# An antibody Fv on the helices of a carrier domain

The surface covered here is a mostly helical face of a carrier domain-containing protein from Actinomycetes, with nonpolar side chains on one side and charged ones on the other. The binder is an antibody Fv, numbered sequentially along each chain.

Target: MSDSTTANDTRDILGGYVQELIGIEEVGQDDLLLDIGGNSLIATMLANRVELAWDFRPTMIELMTCKFGELVDLCTERRGFHGK

Starting Fv: VH: EVQLVESGGDLVKPGGSLKLSCAASRFTFSDYEFSWVRQTPDKRLEWVATILTSGSLKYYPDSVKGRFTISRDNAKNTLYLQMSSLRSEDTAMYYCARYDDDFIAYWGQGTSVTVSS VL: DVVMTQTPLSLPVSLGDQASISCRSSQSVLNPFGITALHWYLQKPGQSPKVLMYKVSNRASGVSDRFSGSGSGTDFTLKISRVEAEDLGVYFCSQNLGVEVTFGAGTKLELK

In silico complex, binder last:
Amino acid sequence: MSDSTTANDTRDILGGYVQELIGIEEVGQDDLLLDIGGNSLIATMLANRVELAWDFRPTMIELMTCKFGELVDLCTERRGFHGK
Amino acid sequence: EVQLVESGGDLVKPGGSLKLSCAASRFTFSDYEFSWVRQTPDKRLEWVATILTSGSLKYYPDSVKGRFTISRDNAKNTLYLQMSSLRSEDTAMYYCARYDDDFIAYWGQGTSVTVSS
Amino acid sequence: DVVMTQTPLSLPVSLGDQASISCRSSQSVLNPFGITALHWYLQKPGQSPKVLMYKVSNRASGVSDRFSGSGSGTDFTLKISRVEAEDLGVYFCSQNLGVEVTFGAGTKLELK
């Protein structure tokens, strides 16, 4: 139950970052950053936002290869490591 | 500085199973991705598994997919490779490898696996 | 699959020589985020591999400025300006455009 609530919160926050940084209205669960307008600069800015919010940093491998839904799952898991 | 120590290599018969461990220390284990890379007797290097900082995101080449499972225990700072249905071509020195940013930056000393009748 | 082809496979040298090792990929190793994912490793006798160069031209910590890497697209070169005894061993190039990693067959740098 707390995982589902944290997952929804993570999706909303992370989705907001992606929408703002790339300039799009929606981010789908199956979207790759590359396919929706991401690049290394946008990937770096997203990682900075996540670090500021949750005190961990998605790696470049993760940002290159994970679908948005997988990034949400990863961030949800990492938030749970330290109760954040 | 970074320390990676593999263990669990052994002599096994074809069709057997083996679980390798990599004990990590002197860094925050949960921040990093890891791979297993093997060096075959002809000295070629072959990637065999990668696990992201999420323990659920795992990748394998076709040569080992379905037979090998990479896993991590962040509480114990330990990386694992569960090998099953072992074949003679799996004979190699197995290295634990840590990524730094987006490339392999650190290698352990290796643990030797021999698959022979 | 991205195939990495190294030449030569064996490079006999005298100490003090300049050495040059080639690595060619079967396709571009420039990843979608604009990073060229081409790295070099040195395996000295009896040791595990160690990172030497990453992302073409960046020297790993503690690596002498006698080493330089260059190249783009599919063609890459590692140069050693003056070979020293501690440089002997096997040099591997690698790529990881994504999660898959492939390595060249290695170039053995050895004394004549």

Nothing here has been tested at the bench: all structures and effects on binding are a model's predictions. Each mutant is built from and compared with the incumbent, the best design so far.

## The heavy chain along the charged side

The first mutant has histidine in place of heavy Ser56, which only grazes target Glu77. The calculation is indifferent, and the starting design stays. Histidine also just brushes Glu77, and although some contacts elsewhere lapse, this position seems peripheral.

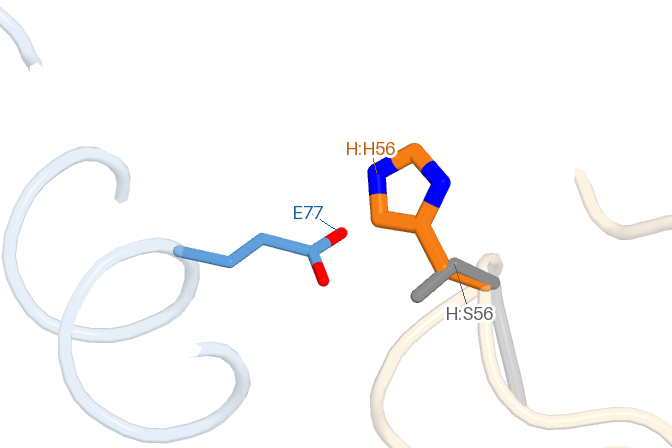
Histidine in place of heavy Ser56 near target Glu77, with the old side chain gray, the new one orange and target residues blue. In every panel, a dashed line is a polar contact in that particular model; a bond that most other predictions lack is treated as absent in the text.

Next come alanine in place of heavy Leu52, histidine in place of heavy Thr53 and tyrosine in place of light Ile35. Leu52 packs against target Glu62, Thr53 hydrogen-bonds to Glu62 and Arg78, and Ile35 skims Met60. The combination is computed to be strongly unfavorable, with no reliable bound arrangement. Disturbing both partners of Glu62 is a plausible cause, but no replacement is isolated.

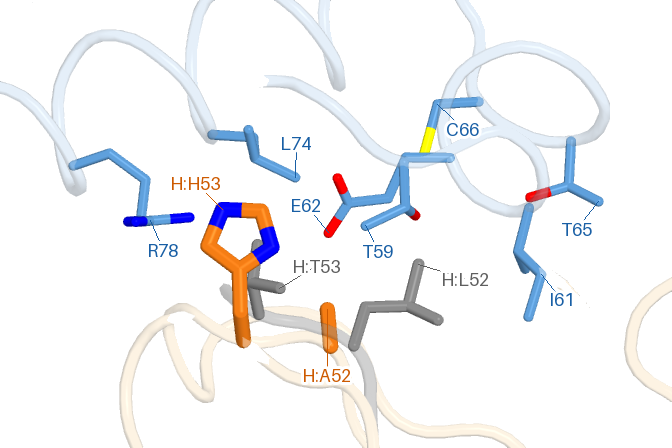
Heavy Ala52 and His53, laid onto the incumbent's pose, near target Ile61, Glu62 and Arg78.

Another mutant combines lysine in place of heavy Ser30, glutamine in place of heavy Asp31 and isoleucine in place of heavy Leu57. Ser30 touches target Phe81 and makes a backbone hydrogen bond to Arg78, Asp31 forms a salt bridge with Arg78, and Leu57 rests on Glu70. The calculation strongly disfavors it and finds no dependable placement. Removing a negative charge and adding a positive one beside an arginine may be responsible.

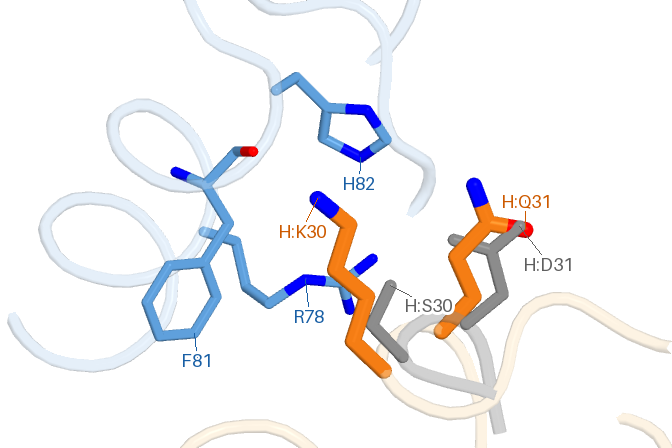
Lysine and glutamine in place of heavy Ser30 and Asp31, near target Arg78, Phe81 and His82.

Isoleucine in place of heavy Ser30 changes only that neighbor of target Arg78 and Phe81. This is computed to be favorable and becomes the incumbent. The backbone hydrogen bond survives, and packing extends to target His82. A larger nonpolar side chain probably covers these rings better, outweighing hydrogen bonds lost at heavy Thr53 and Gly55.

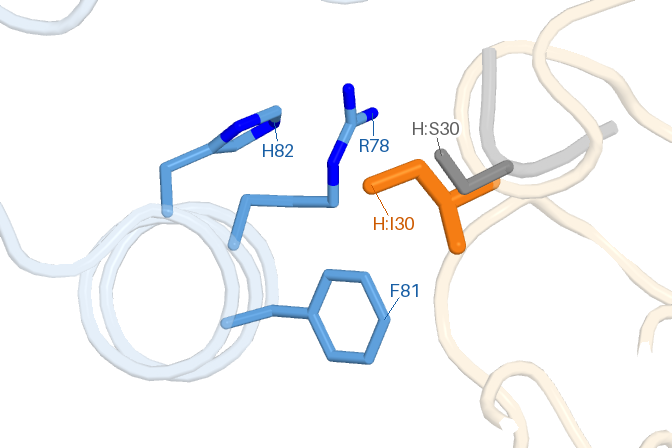
Isoleucine in place of heavy Ser30, beside target Arg78, Phe81 and His82.

## Around target Ile61 and the nonpolar patch

Alanine in place of heavy Glu33 comes with serine in place of heavy Gly55 and leucine in place of light Val99. Glu33 hydrogen-bonds to target Thr59 but lies near the like charge of Glu62, while Gly55 and Val99 merely brush Glu77 and Ile61, respectively. The calculation favors the set, and all three carry forward. Ala33 and Ser55 make little contact, Leu99 packs on target Ile61 and Thr65, and heavy Asp101 gains a backbone-to-backbone hydrogen bond with Ile61. Relieved repulsion and fuller packing could both contribute.

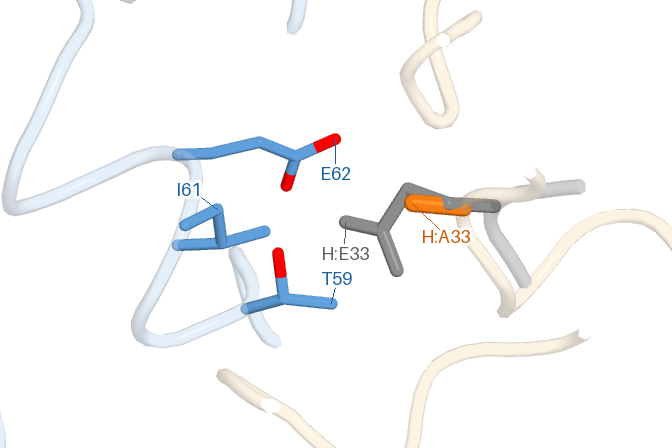
Alanine in place of heavy Glu33, near target Thr59, Ile61 and Glu62.

Leucine in place of light Phe33 alters a ring spread across a target patch that includes Leu34, Ser40, Ala43, Met60, Leu63 and Met64. This mutant is disfavored by the calculation. Leucine still reaches both methionines, but loses Ala43 and Leu63, among others, and a backbone hydrogen bond to Ser40. It appears too small to fill the site.

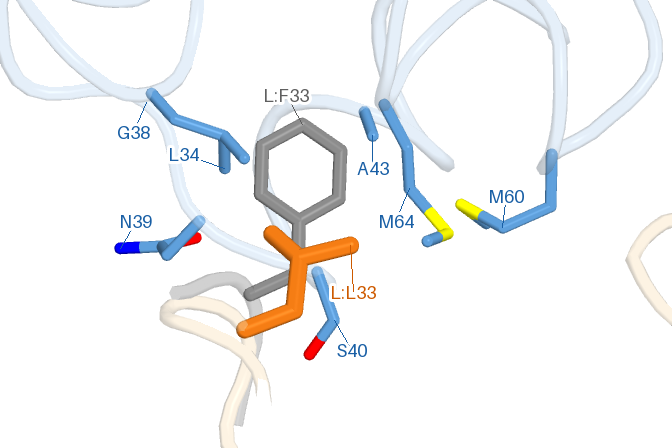
Leucine in place of light Phe33, among target Leu34, Ser40, Ala43, Met60 and Met64.

Histidine in place of heavy Leu52 changes a side chain lying against target Glu62. The result is computed to be very unfavorable. Histidine touches both Ile61 and Glu62, but heavy Asp101 loses its backbone bond to Ile61. The rigid, polar ring may unsettle the fit, so touching more of the target need not help.

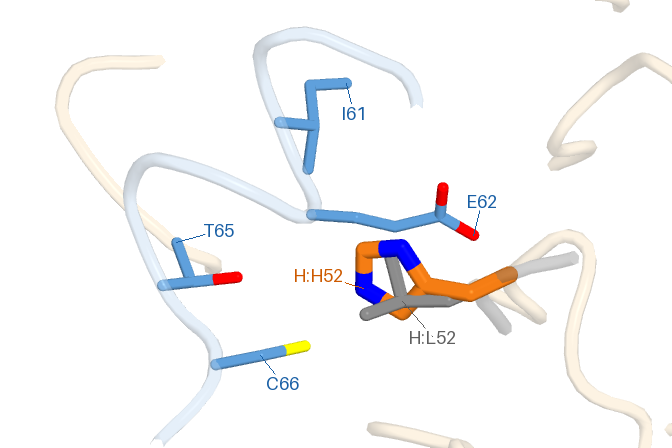
Histidine in place of heavy Leu52, near target Ile61, Glu62, Thr65 and Cys66.

With phenylalanine in place of light Leu99, a ring succeeds the side chain packed on target Ile61 and Thr65. The calculation disfavors this by a wide margin. Phenylalanine keeps Thr65 but loses Ile61, suggesting that its shape suits this space poorly.

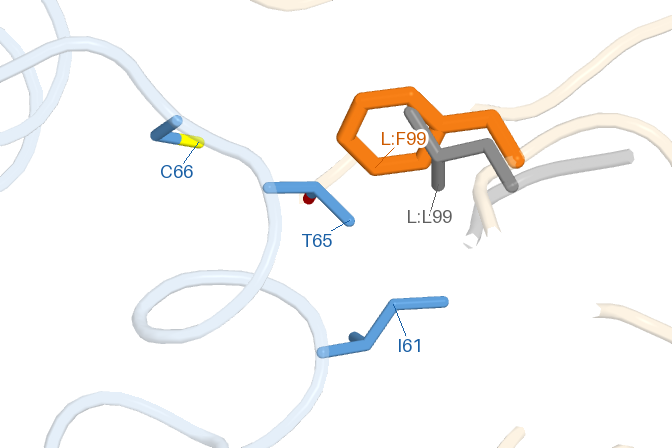
Phenylalanine in place of light Leu99, near target Ile61, Thr65 and Cys66.

Valine in place of heavy Ala33 enlarges a residue that scarcely reaches target Ile61. Favored by the calculation, this mutant takes over as incumbent. Valine packs on Ile61 and Glu62, probably filling space that alanine leaves empty without restoring the original glutamate's charge.

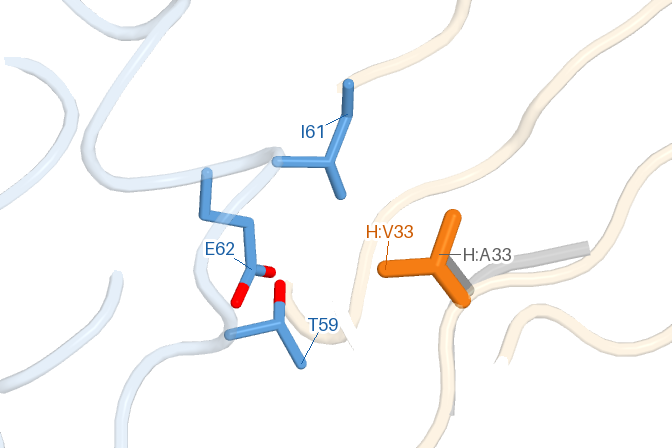
Valine in place of heavy Ala33, near target Thr59, Ile61 and Glu62.

## The first heavy and light loops

Histidine in place of heavy Tyr32 alters a residue with no lasting target contact. The change is computed to be neutral and is not kept. Histidine makes no steady contact either, which likely explains the tolerance, although heavy Tyr99 and light Leu99 pick up packing on target Ile61.

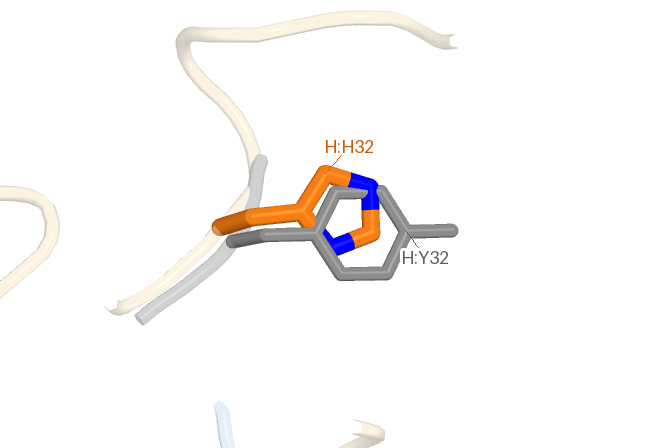
Histidine in place of heavy Tyr32, with no target residue close enough to draw.

The next mutant has tryptophan in place of heavy Ile30, lysine in place of heavy Thr53 and isoleucine in place of light Leu97. Ile30 lies on target Arg78 and Phe81, Thr53 hydrogen-bonds to Glu62, and Leu97 grazes Met64. Together they are strongly disfavored by the calculation, leaving no trustworthy complex. Tryptophan may be too bulky, and lysine, despite complementing Glu62 in charge, may be too long for threonine's site.

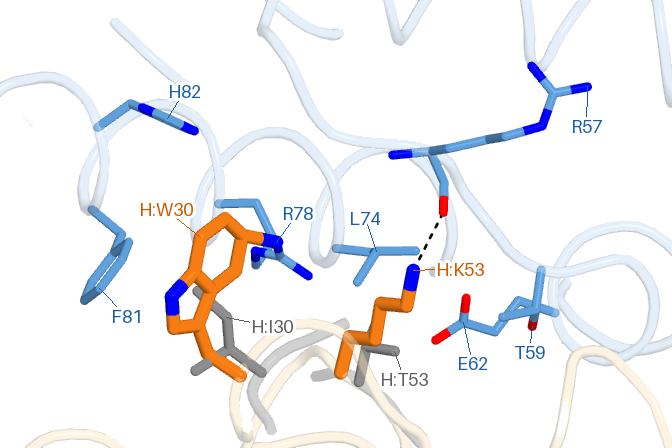
Tryptophan and lysine in place of heavy Ile30 and Thr53, near target Glu62, Arg78 and Phe81.

Histidine in place of heavy Tyr32 now accompanies glycine in place of light Pro32 and lysine in place of light Ile35. Tyr32 has no steady target partner, Pro32 packs on target Leu34 and Met64, and Ile35 skims Ser40. This trio is computed to be favorable and forms the new incumbent.

Gly32 hardly touches the target, and His32 and Lys35 hold no steady contact. Heavy Asn74 and Tyr99 gain packing on target Phe81 and Ile61, respectively, while heavy Val33 loses Ile61. These contacts do not readily explain the gain. Histidine alone is neutral, which points tentatively to the light-chain pair.

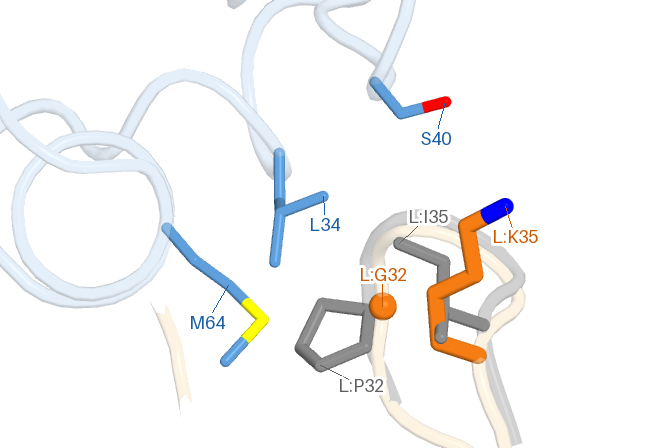
Glycine and lysine in place of light Pro32 and Ile35, near target Leu34, Ser40 and Met64.

## Across the interface from target Glu77 to Leu34

Arginine in place of heavy Tyr59 puts a positive charge where tyrosine just brushes target Glu70. The calculation shows no real preference, so tyrosine stays. Arginine does form a salt bridge with Glu70, but the cost of stripping water from both charges may cancel the benefit.

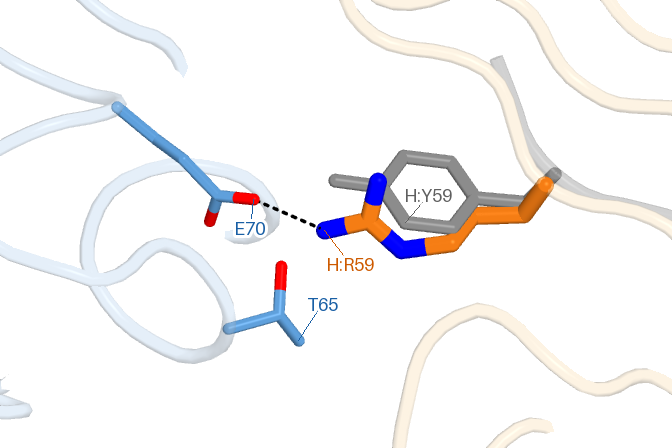
Arginine in place of heavy Tyr59, near target Thr65 and Glu70.

Arginine in place of heavy Ser54 is combined with asparagine in place of heavy Asp102 and tyrosine in place of light Phe33. Ser54 packs on target Leu74 and hydrogen-bonds to Glu77, Asp102 touches Ile61, and Phe33 fills the nonpolar patch. This mutant is computed to be highly unfavorable, and its placement is uncertain. Crowding by arginine or burial of tyrosine's hydroxyl could be the cause, but the effects cannot be separated.

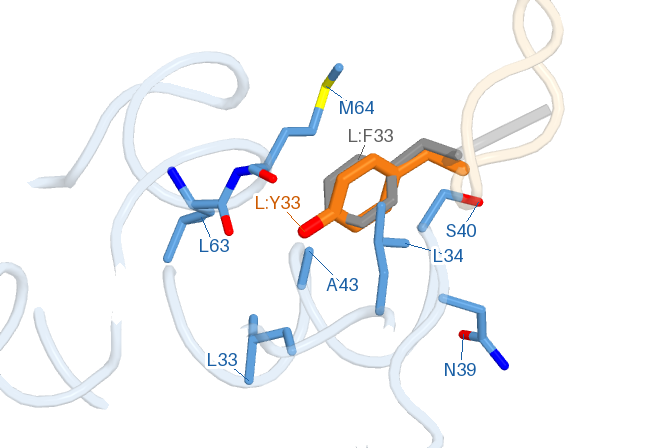
Tyrosine in place of light Phe33, among target Leu34, Ser40, Ala43, Leu63 and Met64.

Phenylalanine in place of light Leu99 is tried on the present incumbent, where leucine packs on target Ile61 and Thr65. Again it is strongly disfavored by the calculation. This time the ring keeps both contacts, while heavy Tyr99 loses Ile61. In both backgrounds packing on Ile61 suffers, hinting that the ring is too bulky here.

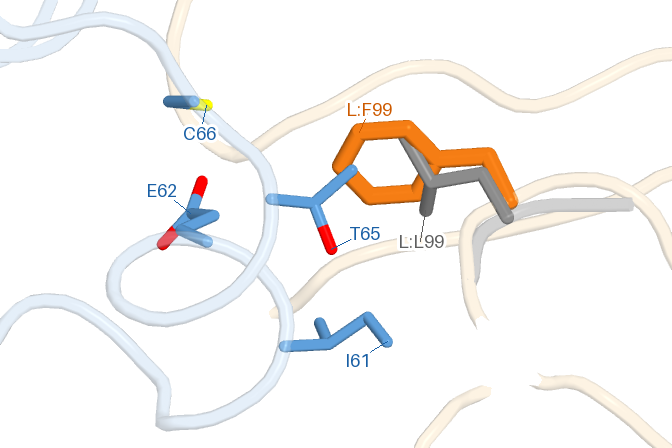
Phenylalanine in place of light Leu99, near target Ile61, Glu62, Thr65 and Cys66.

## What the target wants

The best design carries heavy Ile30, His32, Val33 and Ser55, with light Gly32, Lys35 and Leu99. The calculation greatly favors it over the start and models its interface with confidence.

Final Fv: VH: EVQLVESGGDLVKPGGSLKLSCAASRFTFIDHVFSWVRQTPDKRLEWVATILTSSSLKYYPDSVKGRFTISRDNAKNTLYLQMSSLRSEDTAMYYCARYDDDFIAYWGQGTSVTVSS VL: DVVMTQTPLSLPVSLGDQASISCRSSQSVLNGFGKTALHWYLQKPGQSPKVLMYKVSNRASGVSDRFSGSGSGTDFTLKISRVEAEDLGVYFCSQNLGLEVTFGAGTKLELK

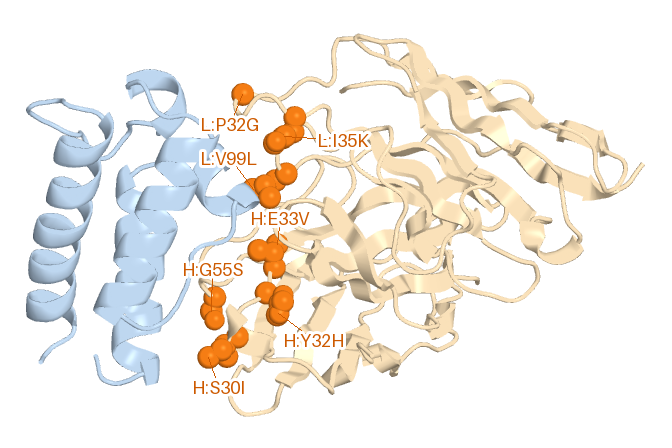
The final complex, with the target pale blue, the binder pale orange and side chains that differ from the start as orange spheres.

The predictions favor phenylalanine at light 33 for the patch around target Met60 and Met64. Elsewhere they favor aliphatic side chains: isoleucine at heavy 30 against Phe81, valine at heavy 33 and leucine at heavy 52 against Glu62, and leucine at light 99 against Ile61 and Thr65.

Short polar residues complete the modelled interface, though their individual worth is untested. Heavy Asp31 pairs with target Arg78, while heavy Thr53 hydrogen-bonds to Glu62, heavy Ser54 and Ser55 to Glu77, and heavy Asp101 to the backbone of Met60 and Ile61.

The predictions argue against leucine at light 33, histidine at heavy 52 and phenylalanine at light 99. More tentatively, they discourage an acid at heavy 33 and long positive side chains at heavy 30, 53 and 54.